The target was a bacterial protein containing a DUF433 domain. Its binding site was a group of helices and adjoining loops, with many aromatic side chains and several charged ones.

Target sequence: MKGRFAMKARGKTVHKTDYPHIVKTEGVNGGAATIEGTRIAVWHVVGYYYELGMSVEAILLDWDYLKPAAIFSALAYYHDNKREIDKLREENSYEHWLEHHAHKAAQTSPQ

Starting sequence of the 80-residue helical minibinder: MSSAEFIRKAKIPYPELRDLRHEDPDIVVFELRRLLHAVEEAADDADTEEDEEELRRIAAAIKELIREVIEIRREQRRRQ

In silico complex, binder last:
């Protein structure tokens, strides 16, 4: 029952991963790997770090409620799951965002 | 790419960016920082001083919006 047992949050099932702080929640970011208790996906952390060149410290200054361990765990998850995460980065690329959803930042739930 | 061309290609009406402060900060801040990065790069490559100044003004407005969204999130966390 422990470990993999899903816990509902507003009717959503949460699945733990082998990485501390990293979960997959049905209906949150399409079920993508995400920092627990947030909507911040692993591919967001990868974007902050590799695409935008932000240090872990800079990310934590913006997100002062995140533990450093969550950021490092997200990066570790990425390096073990590059194909999964790089696919999400491509699907959510800046160019894709500009092309299809000028207002997508105002909408968080796909219909 | 010229500054005017970049703005047109972005297809993001500047006034509508302020509506993002009503969205989920966990998602919106990343997209705002992507936009800020692109605007700052365009400013660095601007063809004229006038275009550079316009892009720097847009960048400043985006930075302010990021600060506002982050503060909204901090307030939400304090109430929890």
């Amino acid at each position: 029952m422990k470990g993999r047992f899903a816990m509902k949050a507003r009717g959503k099932t949460v699945h733990k991963t082998d990485y501390p702080h990293i979960v997959k929640t049905e209906g949150v970011n399409g079920g993508a790997a995400t920092i627990e208790g947030t909507r911040i996906a692993v591919w967001h952390v990868v974007g902050y770090y590799y695409e935008l060149g932000m240090s872990v410290e800079a990310i934590l200054l913006d997100w002062d409620y995140l533990k450093p361990a969550a950021i490092f765990s997200a990066l570790a998850y990425y390096h073990d799951n590059k194909r999964e995460i790089d696919k999400l980065r491509e699907e959510n690329s800046y160019e894709h965002w500009l092309e299809h959803h000028a207002h997508k930042a105002a909408q968080t739930s796909p219909q | 790419m010229s500054s005017a061309e970049f703005i047109r290609k972005a297809k993001i009406p500047y006034p509508e960016l302020r509506d993002l402060r009503h969205e989920d900060p966990d998602i919106v801040v990343f997209e705002l920082r992507r936009l800020l990065h692109a605007v700052e790069e365009a400013a660095d490559d601007a063809d004229t001083e006038e275009d550079e100044e316009e892009l720097r003004r847009i960048a400043a407005a985006i930075k302010e919006l990021i600060r506002e969204v982050i503060e909204i999130r901090r307030e939400q966390r304090r109430r929890q």

The binder laid its second helix across target residues W43, H44, Y48 and L52, while its third helix ran beside the target segment from L61 to Y65. All structures and binding changes described here were predicted by computer, not measured in the laboratory. Each step modified the parent sequence, meaning the best design up to that point, and was compared with it.

## Step 1: V29M and I70N

Binder V29, in helix 2, rested against target W63, and binder I70, in helix 3, against target D62. With V29M and I70N, the complex was predicted to be less stable. The binder shifted, M29 met D62, and N70 only grazed it. Lost nonpolar contact may have been responsible, but neither replacement was tested alone. Both were discarded.

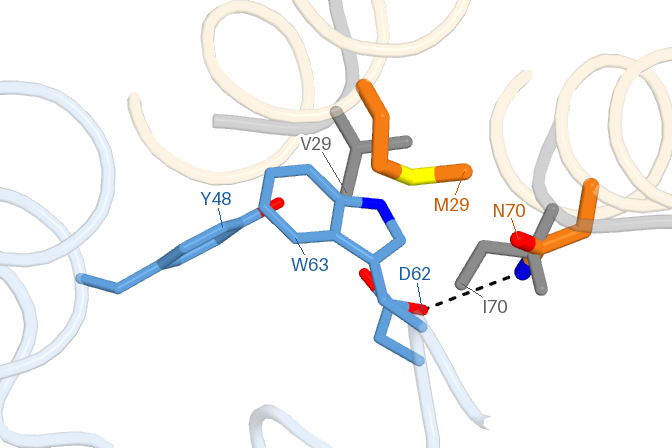
V29M and I70N near target Y48, D62 and W63, with old side chains in gray, new ones in orange and target residues in blue. The close-ups each come from a single predicted structure, whose polar contacts are dashed; the text counts only contacts that most of the models share.

## Step 2: D26W

Binder D26, in helix 2, touched target R39 and I40 and formed hydrogen bonds to the R39 backbone and to Y65. D26W yielded a much looser binder in the prediction and was rejected. The tryptophan reached target residues including H44, Y48 and W63, but the binder moved and its D24 lost a salt bridge to R39. The broader contact apparently could not make up for the polar links it displaced.

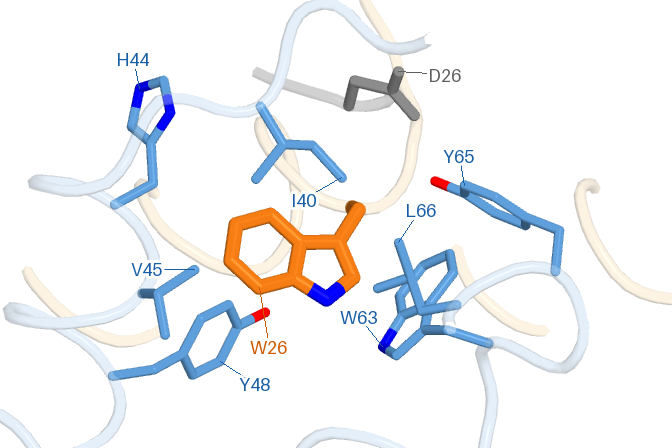
D26W among target I40, H44, Y48, W63 and Y65.

## Step 3: R73D

Binder R73, in helix 3, lay against target W63 and Y65 and hydrogen-bonded to the latter. R73D pushed predicted binding downward, so arginine stayed. The shorter aspartate scarcely reached either ring, and its negative charge probably suited the nearby target D62 and D64 poorly.

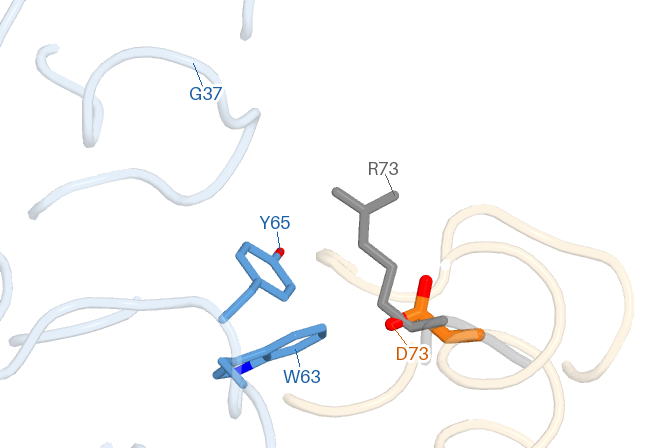
R73D beside target W63 and Y65.

## Step 4: F6M

Binder F6, in helix 1, had no lasting contact with the target. After F6M, computed binding improved, and the variant became the parent sequence. Methionine made no lasting contact either, so direct interactions did not explain the gain.

The binder did settle differently. Its D26 now hydrogen-bonded through its backbone to target W63 while keeping the bond to Y65, and its R73 formed a salt bridge with target D64.

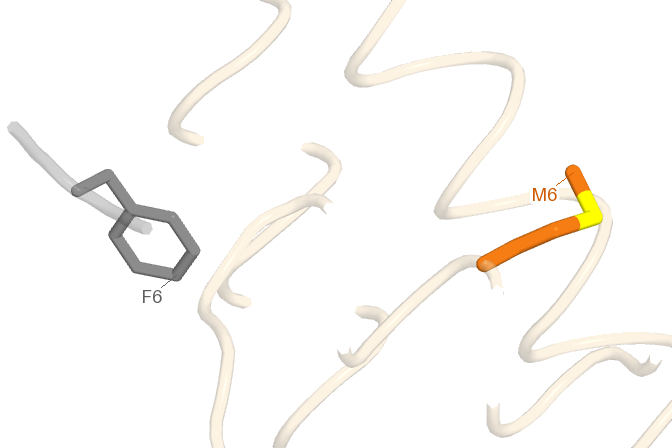
F6M, with the old binder laid onto the new pose and no target residue close enough to draw.

## Step 5: R8L and D26H

Binder R8, in helix 1, had no steady partner on the target, whereas D26 touched target I40, W63 and Y65. With R8L and D26H, the target was expected to be held far more weakly, and neither was kept. L8 also found no partner. H26 remained beside W63 and Y65 in a shifted pose but lost the I40 contact and the Y65 hydrogen bond, making it the likelier, though unproven, cause.

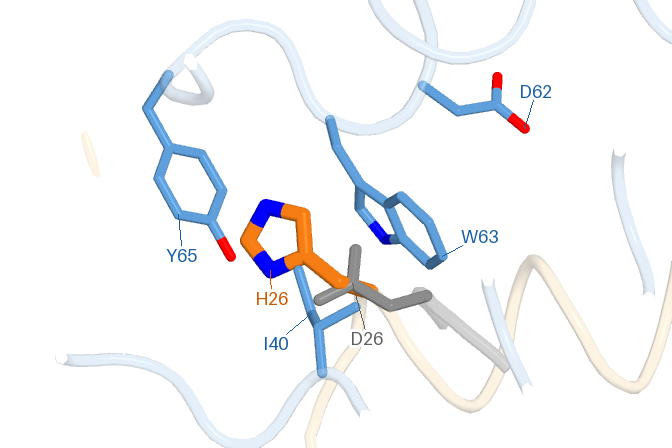
D26H with target I40, D62, W63 and Y65.

## Step 6: A38V

Binder A38, in helix 2, sat against target Y94. A38V disfavored binding in the model, so alanine was retained. Valine still touched Y94, but the binder shifted and contacts around its D26 were rearranged. A branched side chain may have been too bulky here, and valine is also less suited to a helix than alanine.

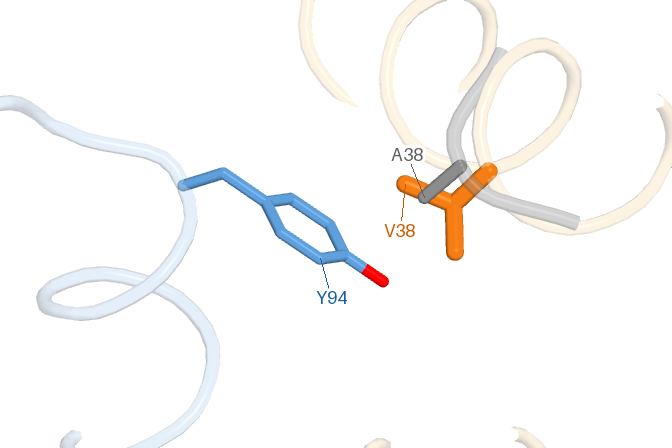
A38V against target Y94.

## Step 7: R34Q and R77H

Binder R34, in helix 2, formed a salt bridge with target E51, hydrogen-bonded to the N92 backbone and touched L52, S93 and Y94. Binder R77, in helix 3, leaned on target Y65. Once the binder acquired R34Q and R77H, the modelled complex was less stable, and the pair was dropped. Both new residues made only glancing contact. Neutral glutamine could not supply the salt bridge, a plausible cost that could not be separated from the effect of R77H.

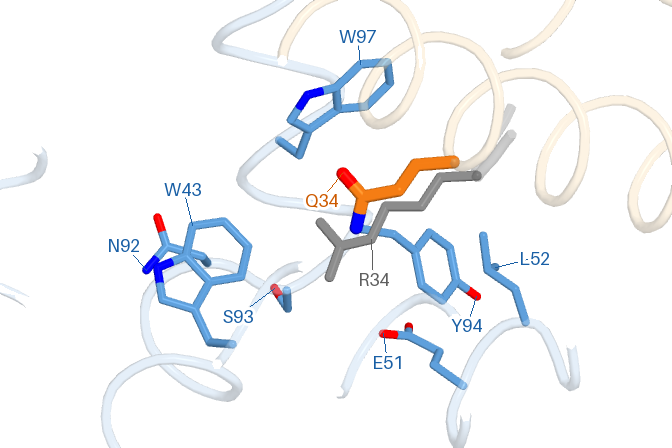
R34Q near target E51, L52, N92 and Y94.

## Step 8: P15H and F30T

Binder P15, in helix 1, touched target H101, while F30, in helix 2, nestled among target W43, H44, G47 and Y48. Together, P15H and F30T gave a binder predicted to be far looser, and they were set aside. The variant could not be placed reliably on the target, leaving its contacts unknown. A small, polar threonine would probably fill the phenylalanine's space poorly, although P15H may also have contributed.

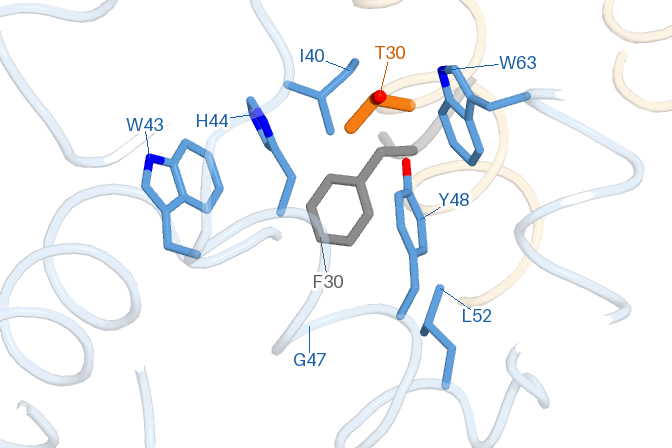
F30T with target W43, H44, G47 and Y48.

## Step 9: R73D and R77H

Binder R73 and R77 both touched target Y65, and R73 also engaged the target's D62 backbone and D64 side chain. Combining R73D with R77H drove computed binding sharply downward, so both arginines remained. The new residues still reached Y65, but the links from position 73 to D62 and D64 vanished, and binder D26 lost its Y65 hydrogen bond as the pose changed. This acidic stretch of the target appeared to prefer positive partners.

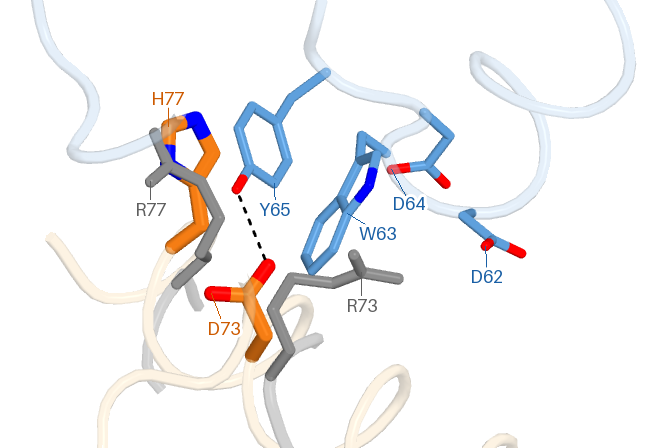
R73D and R77H beside target D62, W63, D64 and Y65.

## Step 10: D26L

Binder D26 lay against target I40 and hydrogen-bonded to W63 and Y65. After D26L, predicted binding was greatly reduced, and the parent sequence stood. In an altered pose, leucine touched target I40, Y48 and W63 but not Y65. Because leucine is much nearer to aspartate in size than tryptophan is, the result suggested that polarity or charge mattered here, beyond bulk alone.

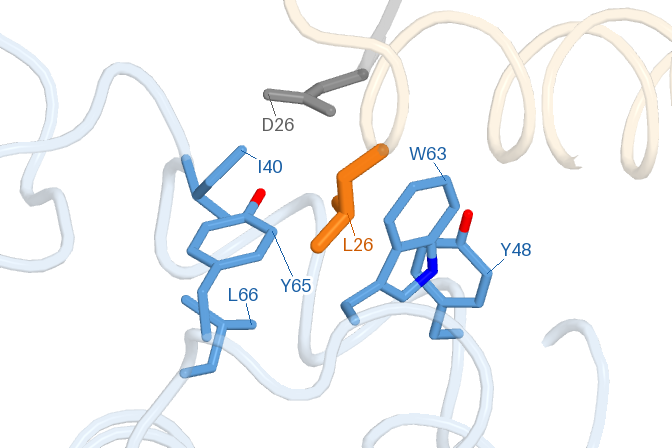
D26L among target I40, Y48, W63 and Y65.

## Step 11: I12S and P13M

In helix 1 of the parent sequence, I12 had no persistent target contact and P13 touched target L98. With I12S and P13M, the target was predicted to be held more tightly, and both joined F6M in the parent sequence. S12 hydrogen-bonded to target H101, while M13 lay across W97 and L98. Either the added polar link or the longer nonpolar side chain could have helped, as could removing a proline from the helix.

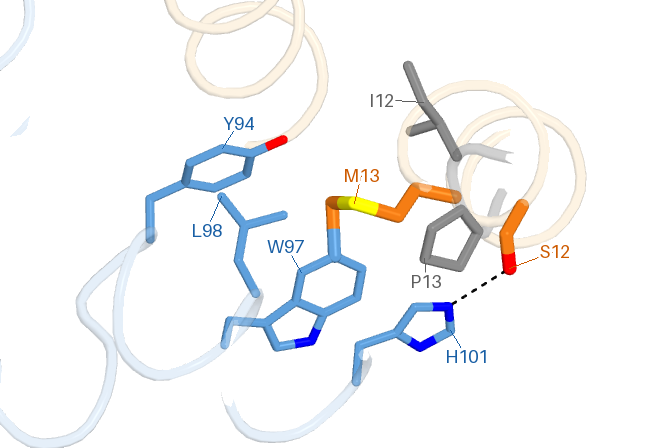
I12S and P13M near target W97, L98 and H101, with the old binder laid onto the new pose.

## Step 12: M6Y and E31Y

Binder M6 lacked a steady target contact, and E31, in helix 2, only brushed target W43. M6Y with E31Y had a roughly neutral influence on predicted binding, and the pair was not carried forward. Y6 still had no partner, while Y31 met target W97. That aromatic contact either added little or was offset by other effects of the pair.

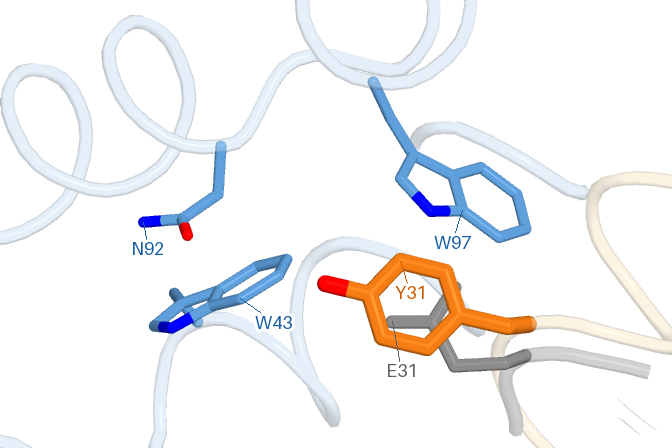
E31Y with target W43, N92 and W97.

## Step 13: D26L

In the updated parent sequence, D26 still touched target I40, W63 and Y65. When this binder acquired D26L, the complex was predicted to be far less stable, so aspartate stayed. Leucine contacted target R39, I40 and W63 but offered no hydrogen bond to Y65. Binder D24 lost its salt bridge to R39, and binder M13 left W97 and L98, suggesting that D26 helped to position the whole binder.

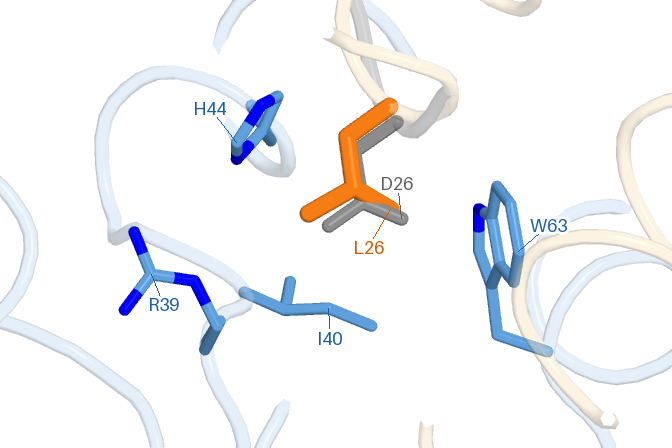
D26L near target R39, I40, H44 and W63, with the old binder laid onto the new pose.

## Step 14: D26R and F30N

Binder D26 engaged the target loops bearing I40 and Y65, and F30, a helical turn away, touched target W43, H44, G47 and Y48. D26R and F30N yielded a far looser binder by computation and were discarded. No dependable arrangement of the complex emerged, so contacts could not explain the result. Both the charge reversal and the loss of the ring were plausible causes.

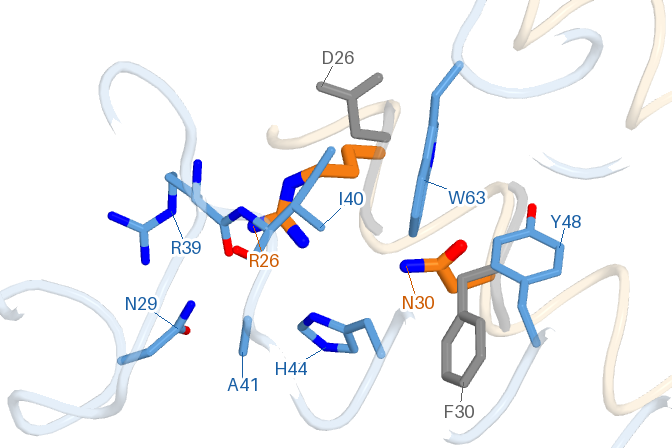
D26R and F30N near target R39, I40, H44, Y48 and W63, with the variant laid onto the earlier design's pose.

## Step 15: F30H

The ring of binder F30 lay over target G47, flanked by W43, H44 and Y48. F30H alone pushed modelled binding steeply downward and was not adopted. Histidine kept most of those neighbors and added a hydrogen bond to the H44 backbone, but it left G47, and binder R34 lost its salt bridge to target E51. The pocket seemed to favor a large nonpolar ring, consistent with the threonine and asparagine variants.

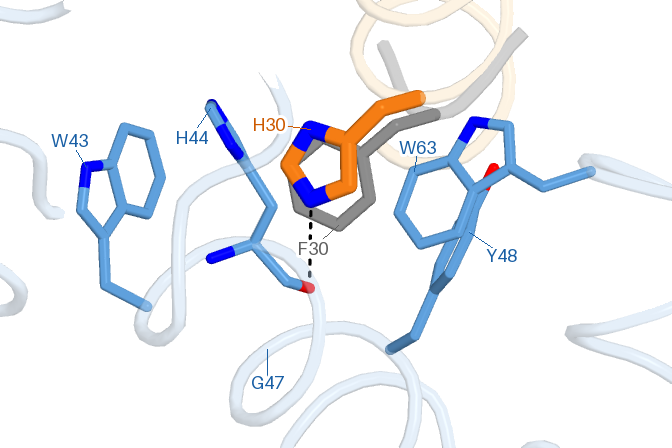
F30H among target W43, H44, G47, Y48 and W63.

## Step 16: I27E and R33Y

In binder helix 2, I27 touched target I40 and H44, while R33 lay against target Y48 and M54 and formed a salt bridge with D62. After I27E and R33Y, expected binding was much reduced, and neither was kept. E27 left I40 and hydrogen-bonded to target W97, Y33 made a hydrogen bond in place of the salt bridge, and binder M13 lost its contacts as the pose shifted. Placing a charge at a nonpolar contact, removing one opposite D62, or both could have been responsible.

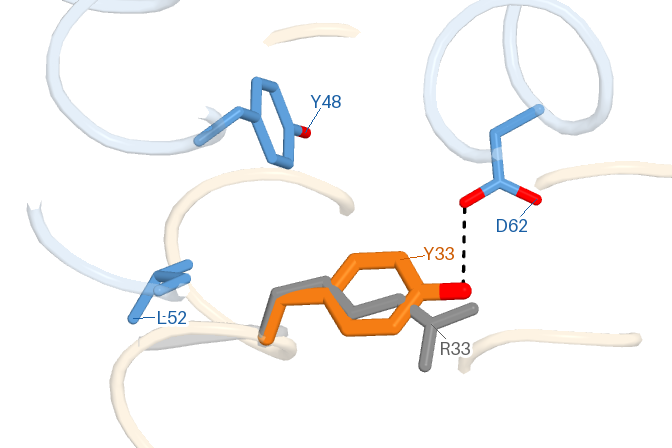
R33Y near target Y48, L52 and D62, with the old binder laid onto the new pose.

## What the target favored

The best design came from step 11 and carried F6M, I12S and P13M. It was predicted to bind far better than the starting sequence, and its interface was modelled with confidence.

Final sequence: MSSAEMIRKAKSMYPELRDLRHEDPDIVVFELRRLLHAVEEAADDADTEEDEEELRRIAAAIKELIREVIEIRREQRRRQ

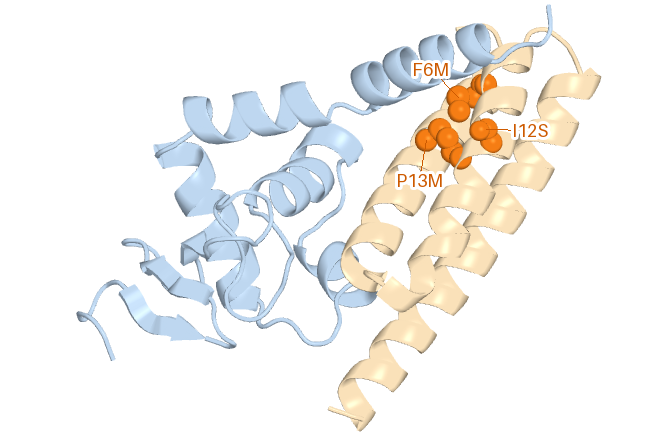
The whole final complex, with the target in pale blue, the binder in pale orange and the side chains changed by F6M, I12S and P13M as orange spheres.

The predictions favored an interface centered on binder helix 2, with aspartate at position 26 to hydrogen-bond to target Y65 and nonpolar phenylalanine at 30 among target W43, H44, G47 and Y48. Small alanine at 38 suited target Y94. Arginines at 33, 34 and 73 matched target D62, E51 and D64, respectively, supported by isoleucine at 27 and arginine at 77, although of these only position 73 was tested alone. In helix 1, the predictions favored methionine at 6, for no evident contact reason, and serine at 12 together with methionine at 13, facing target H101, W97 and L98.

The predictions argued most strongly against trading binder D26 for an aromatic or aliphatic residue and against making position 30 polar. They also disfavored valine at 38 and the removal of positive charge opposite the target's acidic residues.